The binder in this story covers a patch of loops on a right-handed beta helix domain-containing protein from Tetrasphaera. The patch is rich in threonine and glycine, so it offers small side chains and stretches of exposed backbone to whatever lies against it.

The target sequence: MMTVKNNILLHNNHNRIGVFDNTVRGGIQVAGNDSPAIRLRNNTVGHNMALRNNDVKIAFVAKNNTIGGQGQCFGNDIAPTGSGNTAGGGLTGQCTNLD

The starting binder, a nanobody: QVQLVESGGGLVQAGDSLRLSCAASGRTSSLDIPAWFRQAPGKEREFVAAIWVPFGRPYYADSVRGRFTISKDNAKNTVNLRMNSLKSEDTAIYYCAASSPNILSNYYRPEAYDYWGQGTQVTVSS

Computed backbone of the complex, before any changes:
């Protein structure tokens, strides 16, 4: 087993965001970004993965993430697309089609 | 191949505690979501508790939350269910189950689990 980080917090960014292949003991929070693209793939997250209030111009993708808590997608100007996401606390908001 | 063996069942009085254990053998390295289910006479098998072992994250049915605790004992390689404040409605055959992490959204569903023990009887008299 590989343990990488306690949390990933990405706020107020204006560039492309890629969150790939991480093992996170806590949560992932991607919030308040004004980005051309936000992509999250193949992450294992002990708590929540929250994608909140992002303004995404071109591509918003979440694929193959394993989440112990909730997948939370709220207030984003577009909904993320993707598949293969699983959450023990459920996929909520704009995330509900990501399973 | 994987074998699961439950132990610790018995007859107790309401208000008592019991500790169930589930020993796993065989190819267990990918079985990260052990769980306990129970089945009372005339009822369908229902979820009790599960634990996502690498993260130590437990999940409980509402009917047992605050009374039951699921845990992993790494020294004994067992998954344990400590049952406190037992009630007559807890009377059931308790089953240990295990599956891979891809079932995390469905941890409460018996059909998501690949491996099952034979069960251990818990009887709570008033």
């Amino acid at each position: 087993m590989m343990t990488v980080k306690n949390n990933i917090l990405l706020h107020n960014n204006h560039n492309r965001i890629g969150v790939f292949d991480n093992t996170v003991r806590g949560g992932i929070q991607v919030a308040g970004n004004d980005s051309p693209a936000i992509r999250l793939r193949n992450n294992t997250v002990g708590h929540n993965m929250a994608l909140r209030n992002n303004d995404v111009k071109i591509a918003f993708v979440a694929k193959n993430n394993t989440i112990g808590g909730q997948g939370q997608c709220f207030g984003n100007d577009i909904a993320p697309t993707g598949s293969g996401n699983t959450a023990g606390g459920g996929l909520t908001g704009q995330c509900t089609n990501l399973d | 191949q994987v074998q699961l063996v439950e132990s610790g069942g018995g007859l107790v009085q309401a208000g008592d505690s019991l500790r169930l254990s589930c020993a796993a053998s065989g190819r267990t390295s990918s079985l990260d979501i052990p769980a306990w289910f129970r089945q009372a006479p005339g009822k369908e098998r229902e979820f009790v508790a599960a634990i996502w072992v690498p993260f130590g994250r437990p999940y409980y049915a509402d009917s047992v939350r605050g009374r039951f605790t699921i845990s992993k004992d790494n020294a004994k390689n067992t998954v344990n269910l400590r049952m406190n404040s037992l009630k007559s409605e807890d009377t059931a055959i308790y089953y240990c189950a295990a599956s891979s992490p891809n079932i995390l959204s469905n941890y409460y569903r018996p059909e998501a689990y690949d491996y099952w023990g034979q069960g251990t009887q818990v009887t709570v008299s008033s």

Residues are numbered sequentially along each chain, not by an antibody scheme. Every structure and binding effect here is computed, and none is measured. Each step makes substitutions in the nanobody's running best, initially the starting design, and is compared with it.

What happens to predicted binding with F55K and R57H? Both sit in CDR2, where F55 lies against target R25, T44, V45 and G46, and R57 hydrogen-bonds to target H47 and the G68 backbone. It likely goes down sharply, and the variant has no reliable placement on the target. Trading a broad aromatic face for a flexible, charged lysine is a plausible cause, though the two substitutions cannot be separated.

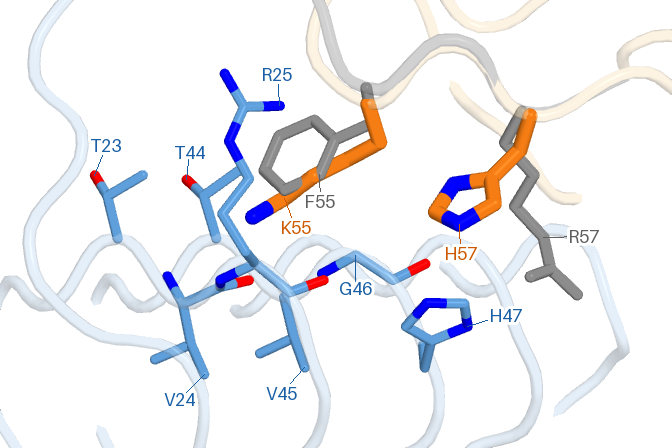
F55K and R57H near target R25, T44, V45, G46 and H47, with the variant laid onto the earlier pose (old side chains gray, new ones orange, target residues blue). Dashes in these pictures mark polar contacts in a single prediction; the description keeps to bonds found in a majority of the models.

Is modelled binding worse or better with P54F in CDR2 plus I103N and N106H in CDR3? None of the old residues holds a lasting contact with the target. Better, and this becomes the running best. F54 rests against target T23 and T44, N103 grazes target T86, and H106 finds no regular partner. The new ring may help by widening the covered area, but the gain belongs to the trio.

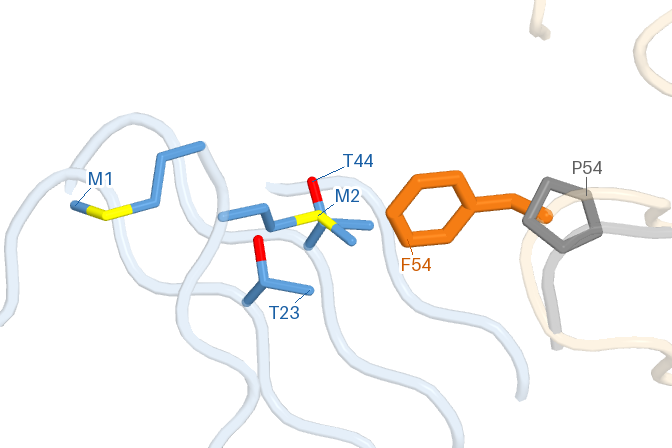
P54F with target M1, M2, T23 and T44.

Should D32K, at a CDR1 position with no consistent target contact, be classed as affinity-enhancing, affinity-reducing or neutral? Affinity-enhancing, by prediction, and it is carried forward. K32 does not engage the target either, so the contacts leave this benefit of reversing a charge unexplained.

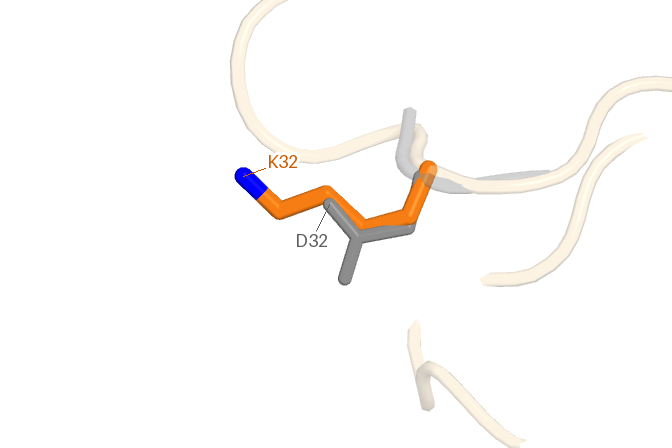
D32K, with no target residue near enough to draw.

Are F55R, R57L and L104N together predicted to improve on the running best? F55 spans target V24, R25 and T44 through G46, R57 bonds to target H47 and G68, and L104 in CDR3 leans on target T66. No, they are a long way backward, and no credible complex emerges. Two nonpolar contacts turn polar at once, and an arginine at 55 would put a positive charge beside target R25. Either could contribute.

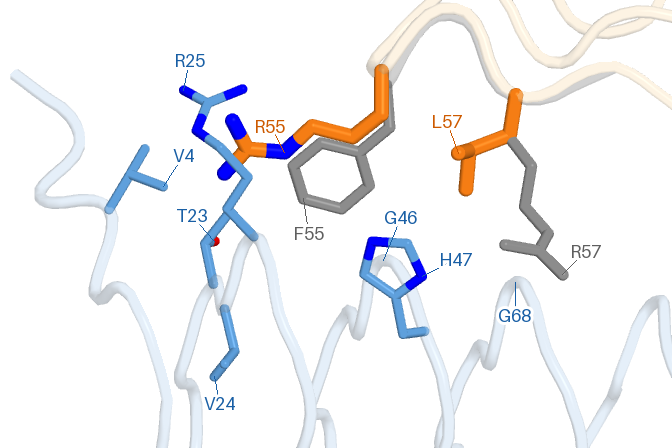
F55R and R57L, laid onto the earlier pose, near target V24, R25, G46, H47 and G68.

What is the expected outcome of Y107F, which removes the hydroxyl from a CDR3 ring lying against target G88? Binding is likely impaired relative to the running best. F107 still lies against the same glycine, and the tyrosine has no identified hydrogen bond to the target, so the contacts do not account for the loss.

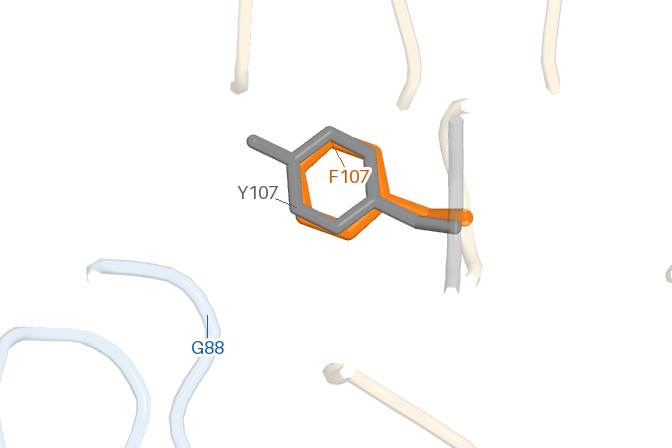
Y107F beside target G88.

Which is predicted to bind more tightly, the running best or a variant with S100G, N103I and Y107R? S100 is off the interface, N103 brushes target T86, and Y107 covers target G88. The running best does, by a wide margin. R107 keeps the contact and adds a hydrogen bond to that glycine's backbone, I103 still brushes target T86, and binder S105 gains bonds to that threonine. However, binder F54 loses target T44 and binder L104 loses target T66. The extra hydrogen bonds apparently cannot make up for lost packing, perhaps because glycine at 100 also loosens the loop.

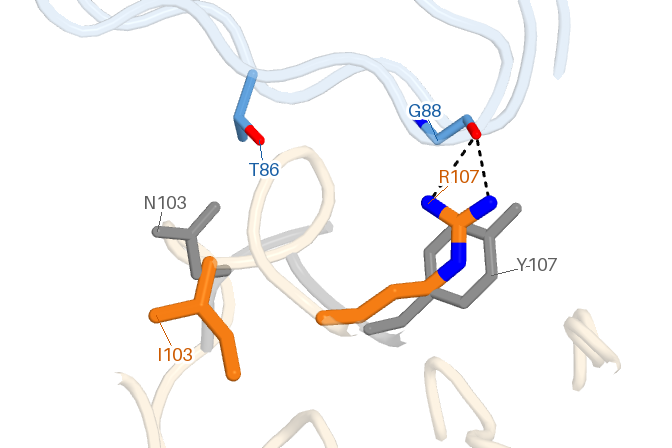
Y107R and N103I with target T86 and G88.

What happens to modelled binding with Y59W? This CDR2 tyrosine hydrogen-bonds to the backbone of target G68 and sits against target G88. It likely drops steeply, and the model can no longer seat the binder with confidence. As a lone substitution, this is telling: tryptophan is still aromatic, but it is bulkier and lacks the hydroxyl, so the site probably depends on tyrosine's size and bonding geometry.

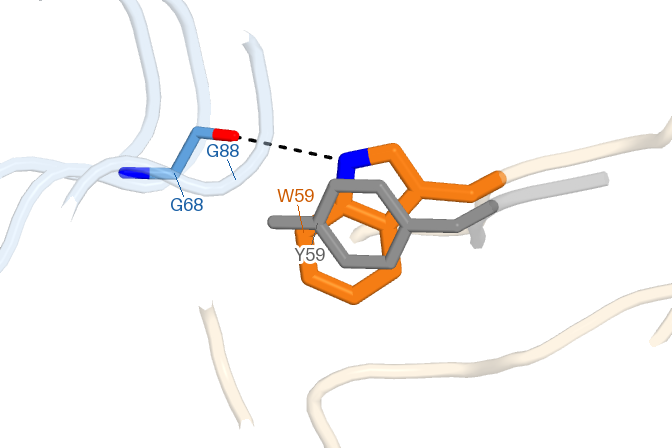
Y59W with target G68 and G88.

Is predicted binding worse or better with R57H, L104W and Y107K? R57 bonds to target H47 and G68, L104 meets target T66, and Y107 meets target G88. Much worse, with no dependable binding arrangement. Tryptophan may be too large for the space at 104, but with three contacting residues replaced, the cause stays open.

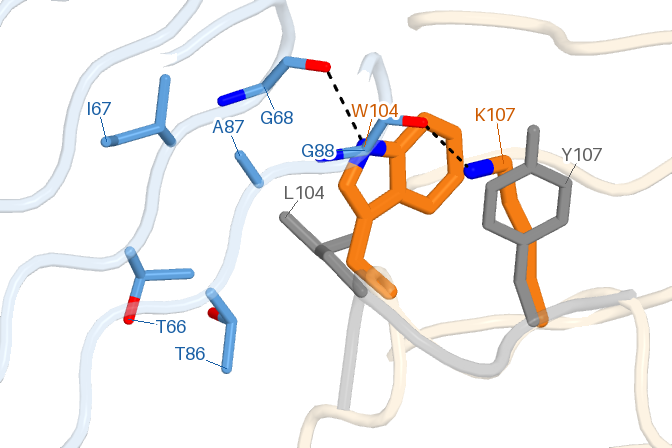
L104W and Y107K with target T66, I67, G68, T86, A87 and G88.

Is the pair R57H and S105Q expected to enhance affinity, reduce it or be neutral? R57 has its bonds to target H47 and G68, while S105 nestles against target T86 and bonds to the A87 backbone. The prediction is affinity-reducing. H57 stays against target G68 and bonds to the G46 backbone in place of the old partners. Q105 loses the serine's bond and only skims target N85, T86, A87, L91 and D99. A short polar side chain may suit this close approach better, though the histidine could share the blame.

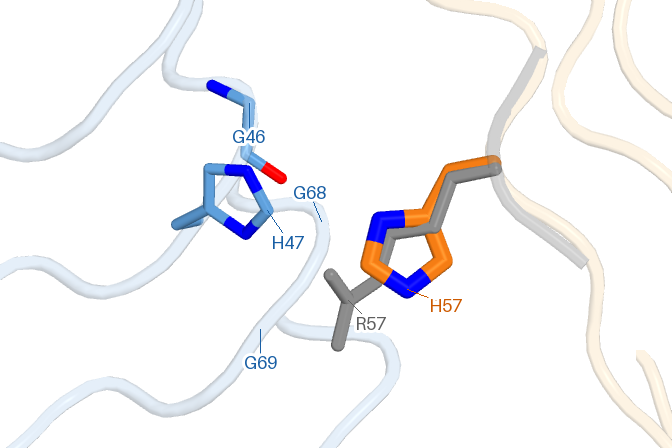
R57H with target G46, H47, G68 and G69.

Would N102L, at a CDR3 position without a regular target partner, be a predicted improvement? No, it is roughly equal, and the running best keeps N102. The leucine makes only glancing contact with target T66, probably too little to reward a more hydrophobic side chain.

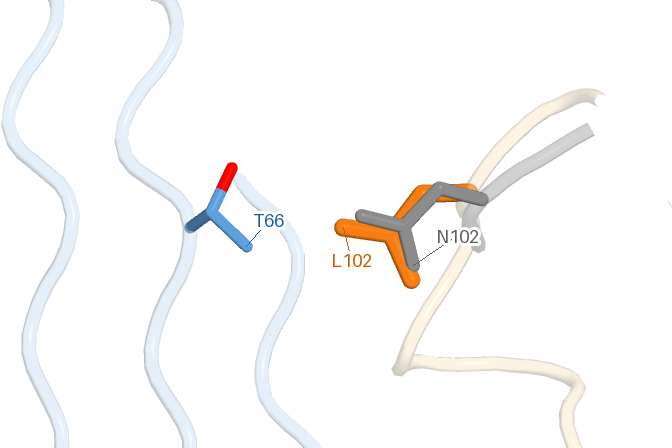
N102L beside target T66.

What outcome is expected from W52Y with Y59D? W52 in CDR2 spreads across target T44, V45, T66 and G68, and Y59 links target G68 and G88. Binding is likely severely impaired, and the binder's position becomes uncertain. Tyrosine offers less surface than tryptophan, while aspartate is short and its charge is a poor match for backbone carbonyls. Both changes plausibly weaken the center of the interface.

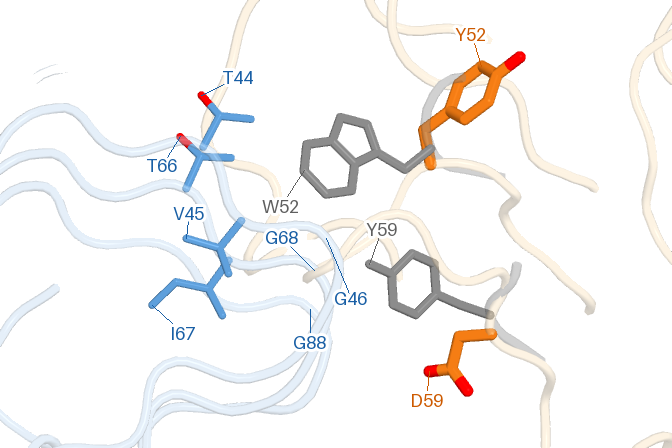
W52Y and Y59D, laid onto the earlier pose, near target T44, V45, T66, G68 and G88.

Which binds more tightly in the model, the running best or a variant with Y107L and Y108R? Y107 lies on target G88, and Y108 has no settled contact. The variant does, and it takes over as the running best. L107 only grazes target G88, but R108 hydrogen-bonds to its backbone. Binder L104 gains a backbone bond to target T86, and binder S105 bonds to that threonine through both backbone and side chain. The pair seems to let CDR3 settle more closely, and it shows that tyrosine at 107 is not indispensable.

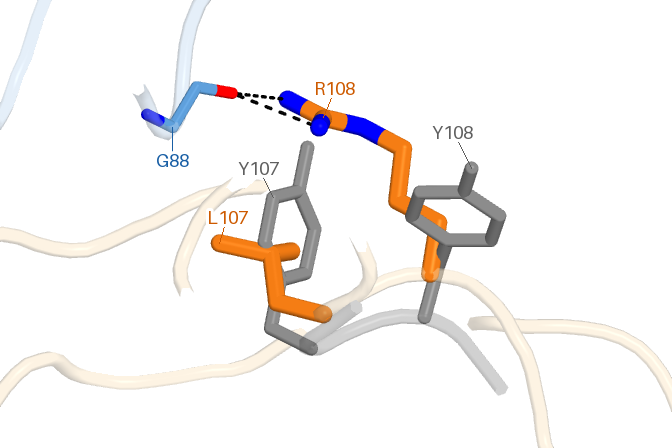
Y107L and Y108R beside target G88.

What happens to predicted binding with R57V? In the current running best, R57 lies against target G68 and hydrogen-bonds to the backbones of target G46 and G68. It likely stays put, and the substitution is not adopted at this step. Valine loses the bonds and touches both glycines only lightly. The arginine's bonds may merely repay the cost of ordering a long side chain and stripping away its water. This also cautions against blaming earlier losses on the removal of R57.

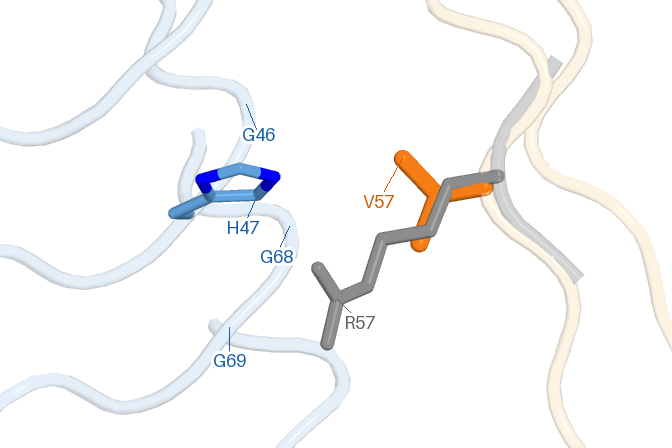
R57V with target G46, H47, G68 and G69.

Is modelled binding worse or better with F55M, S105N and L107H? F55 covers target T23 through R25 and T44 through G46, S105 bonds to target T86 and A87, and L107 skims target G88. Far worse. M55 keeps only target R25 and G46. N105 retains its backbone bond to target T86 and its bond to A87, but loses the side-chain bond to T86. H107 rests on target G88, while binder R108 loses its bond there and binder L104 leaves target T66 and A87. Both loops give up contacts, and the shrunken footprint at 55 suggests that a hydrophobic chain is a poor stand-in for a flat ring.

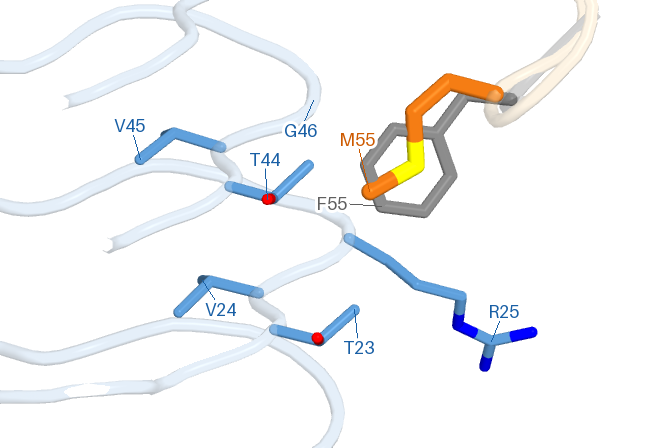
F55M with target T23, V24, R25, T44, V45 and G46.

How should N102Y, L104F and R108Q be classed for predicted affinity? N102 now touches target T66, L104 fits against target T66, T86 and A87 with a backbone bond to T86, and R108 bonds to target G88. They are strongly affinity-reducing. Y102 and Q108 fall out of contact. F104 keeps the leucine's neighbors and also reaches target G88, but the backbone bond is gone, as are the bonds from binder S105's side chain to target T86 and from binder R57 to target G46. Larger rings may be pushing CDR3 out of position, and glutamine lacks arginine's reach.

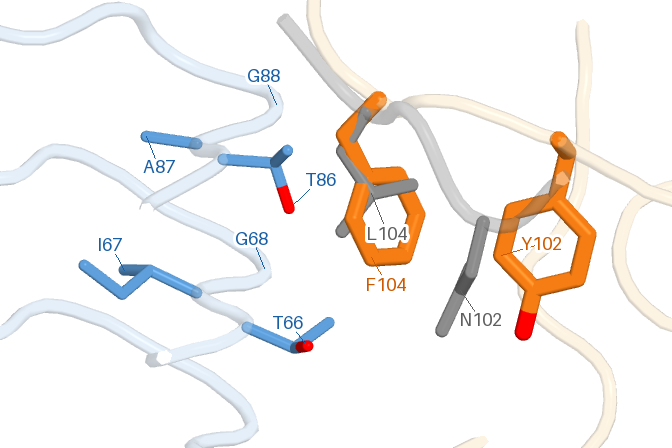
L104F and N102Y with target T66, I67, G68, T86, A87 and G88.

Are V53L, R57V and P101R a predicted improvement on the running best? V53 and P101 make no sustained target contact, and R57 bonds to the backbones of target G46 and G68. Yes, an improvement, and all three are carried forward. V57 again just brushes the glycines, while L53 and R101 stay off the target. Since R57V alone is roughly neutral, the gain probably involves one or both of the others, perhaps through loop shape. The contacts do not show how.

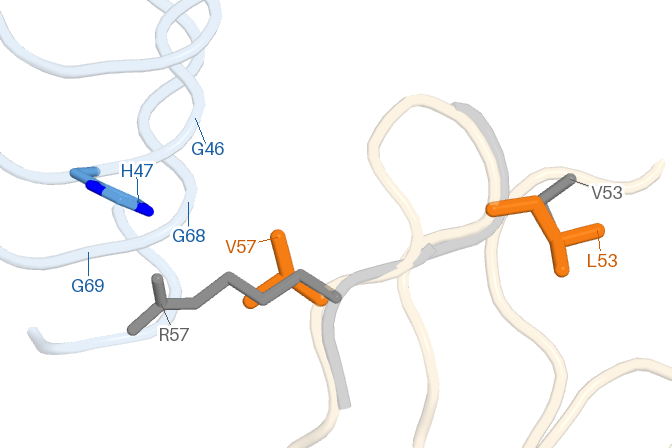
R57V and V53L with target G46, H47, G68 and G69.

What is the expected result of Y59D with L104S? Y59 bonds to target G68 and touches G88, while L104 lies against target T66, T86 and A87 and bonds to T86 through its backbone. Binding is likely greatly impaired, with no trustworthy model of the complex. Both replacements are small and polar, which would plausibly leave gaps under CDR2 and CDR3 at once.

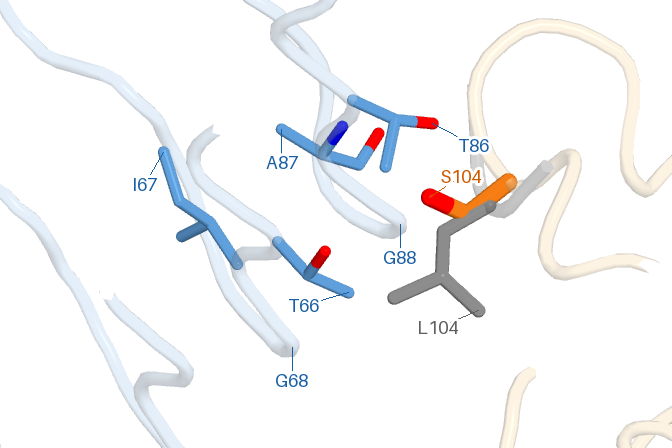
L104S, laid onto the earlier pose, near target T66, I67, G68, T86, A87 and G88.

Which is expected to bind more tightly, the running best or a variant with W52Y, F54P and N103L? W52 covers target T44, V45, T66 and G68, F54 meets target T23 and T44, and N103 grazes target T86. The running best does, by far. None of the new residues holds onto the target, and the binder shifts. Binder F55 leaves target V45, picking up T23 and a backbone bond to R25. Binder Y59 abandons target G68 and G88 for a bond to the G46 backbone. The rings at 52 and 54 may together keep CDR2 in register.

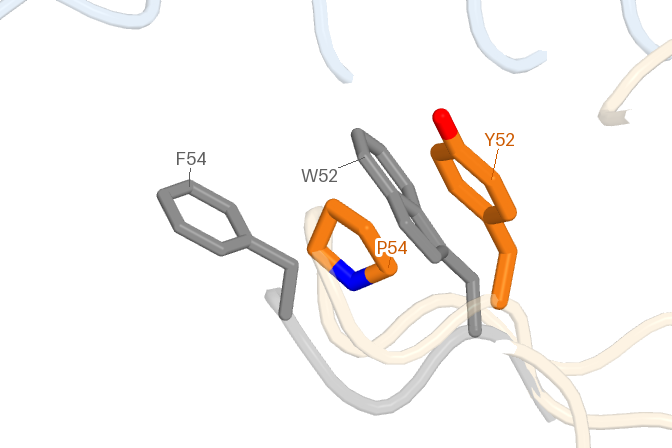
W52Y and F54P, with the old binder laid onto the new pose and no target residue near enough to draw.

The best design overall carries D32K, V53L, P54F, R57V, P101R, I103N, N106H, Y107L and Y108R. It is predicted to bind far better than the start, with a confidently modelled interface.

Its sequence: QVQLVESGGGLVQAGDSLRLSCAASGRTSSLKIPAWFRQAPGKEREFVAAIWLFFGVPYYADSVRGRFTISKDNAKNTVNLRMNSLKSEDTAIYYCAASSRNNLSHLRRPEAYDYWGQGTQVTVSS

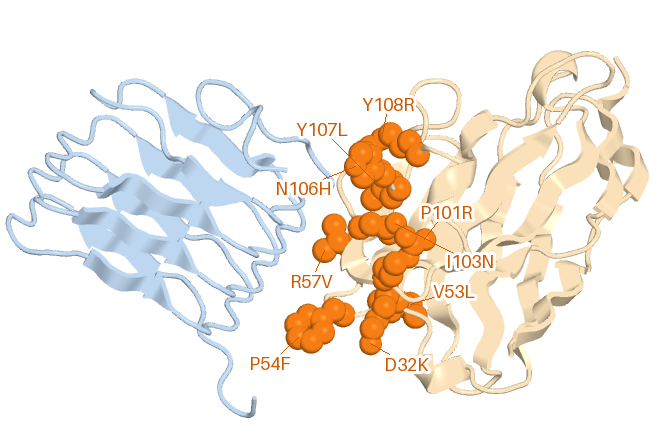
The whole final complex, with the target pale blue, the binder pale orange and side chains that differ from the start as orange spheres.

For this target, the predictions favor broad aromatic faces in CDR2. Binder W52, F54 and F55 cover the loops around target T23 to R25, T44 to G46, and T66 to G68. Position 59 favors tyrosine, which bonds to the target G68 backbone and touches G88. Position 57 can be valine as readily as arginine.

In CDR3, they favor a close fit to target T86, A87 and G88: a medium-sized leucine at 104, a small hydrogen-bonding serine at 105, and a long arginine at 108, introduced together with leucine at 107. At the edges of the final model, binder N102 touches target T66 and binder H106 bonds to target D99, though neither contact is shown to be essential. Lysine at 32 is favored without touching the target.

The predictions argue against tryptophan at 59 and, in the tyrosine's original setting, phenylalanine at 107. With less certainty, because these changes come in groups, they also discourage shrinking the ring at 52, removing the rings at 54, 55 or 59, making 104 bulky or polar, and lengthening 105. New hydrogen bonds appear most useful when the packing around them stays intact.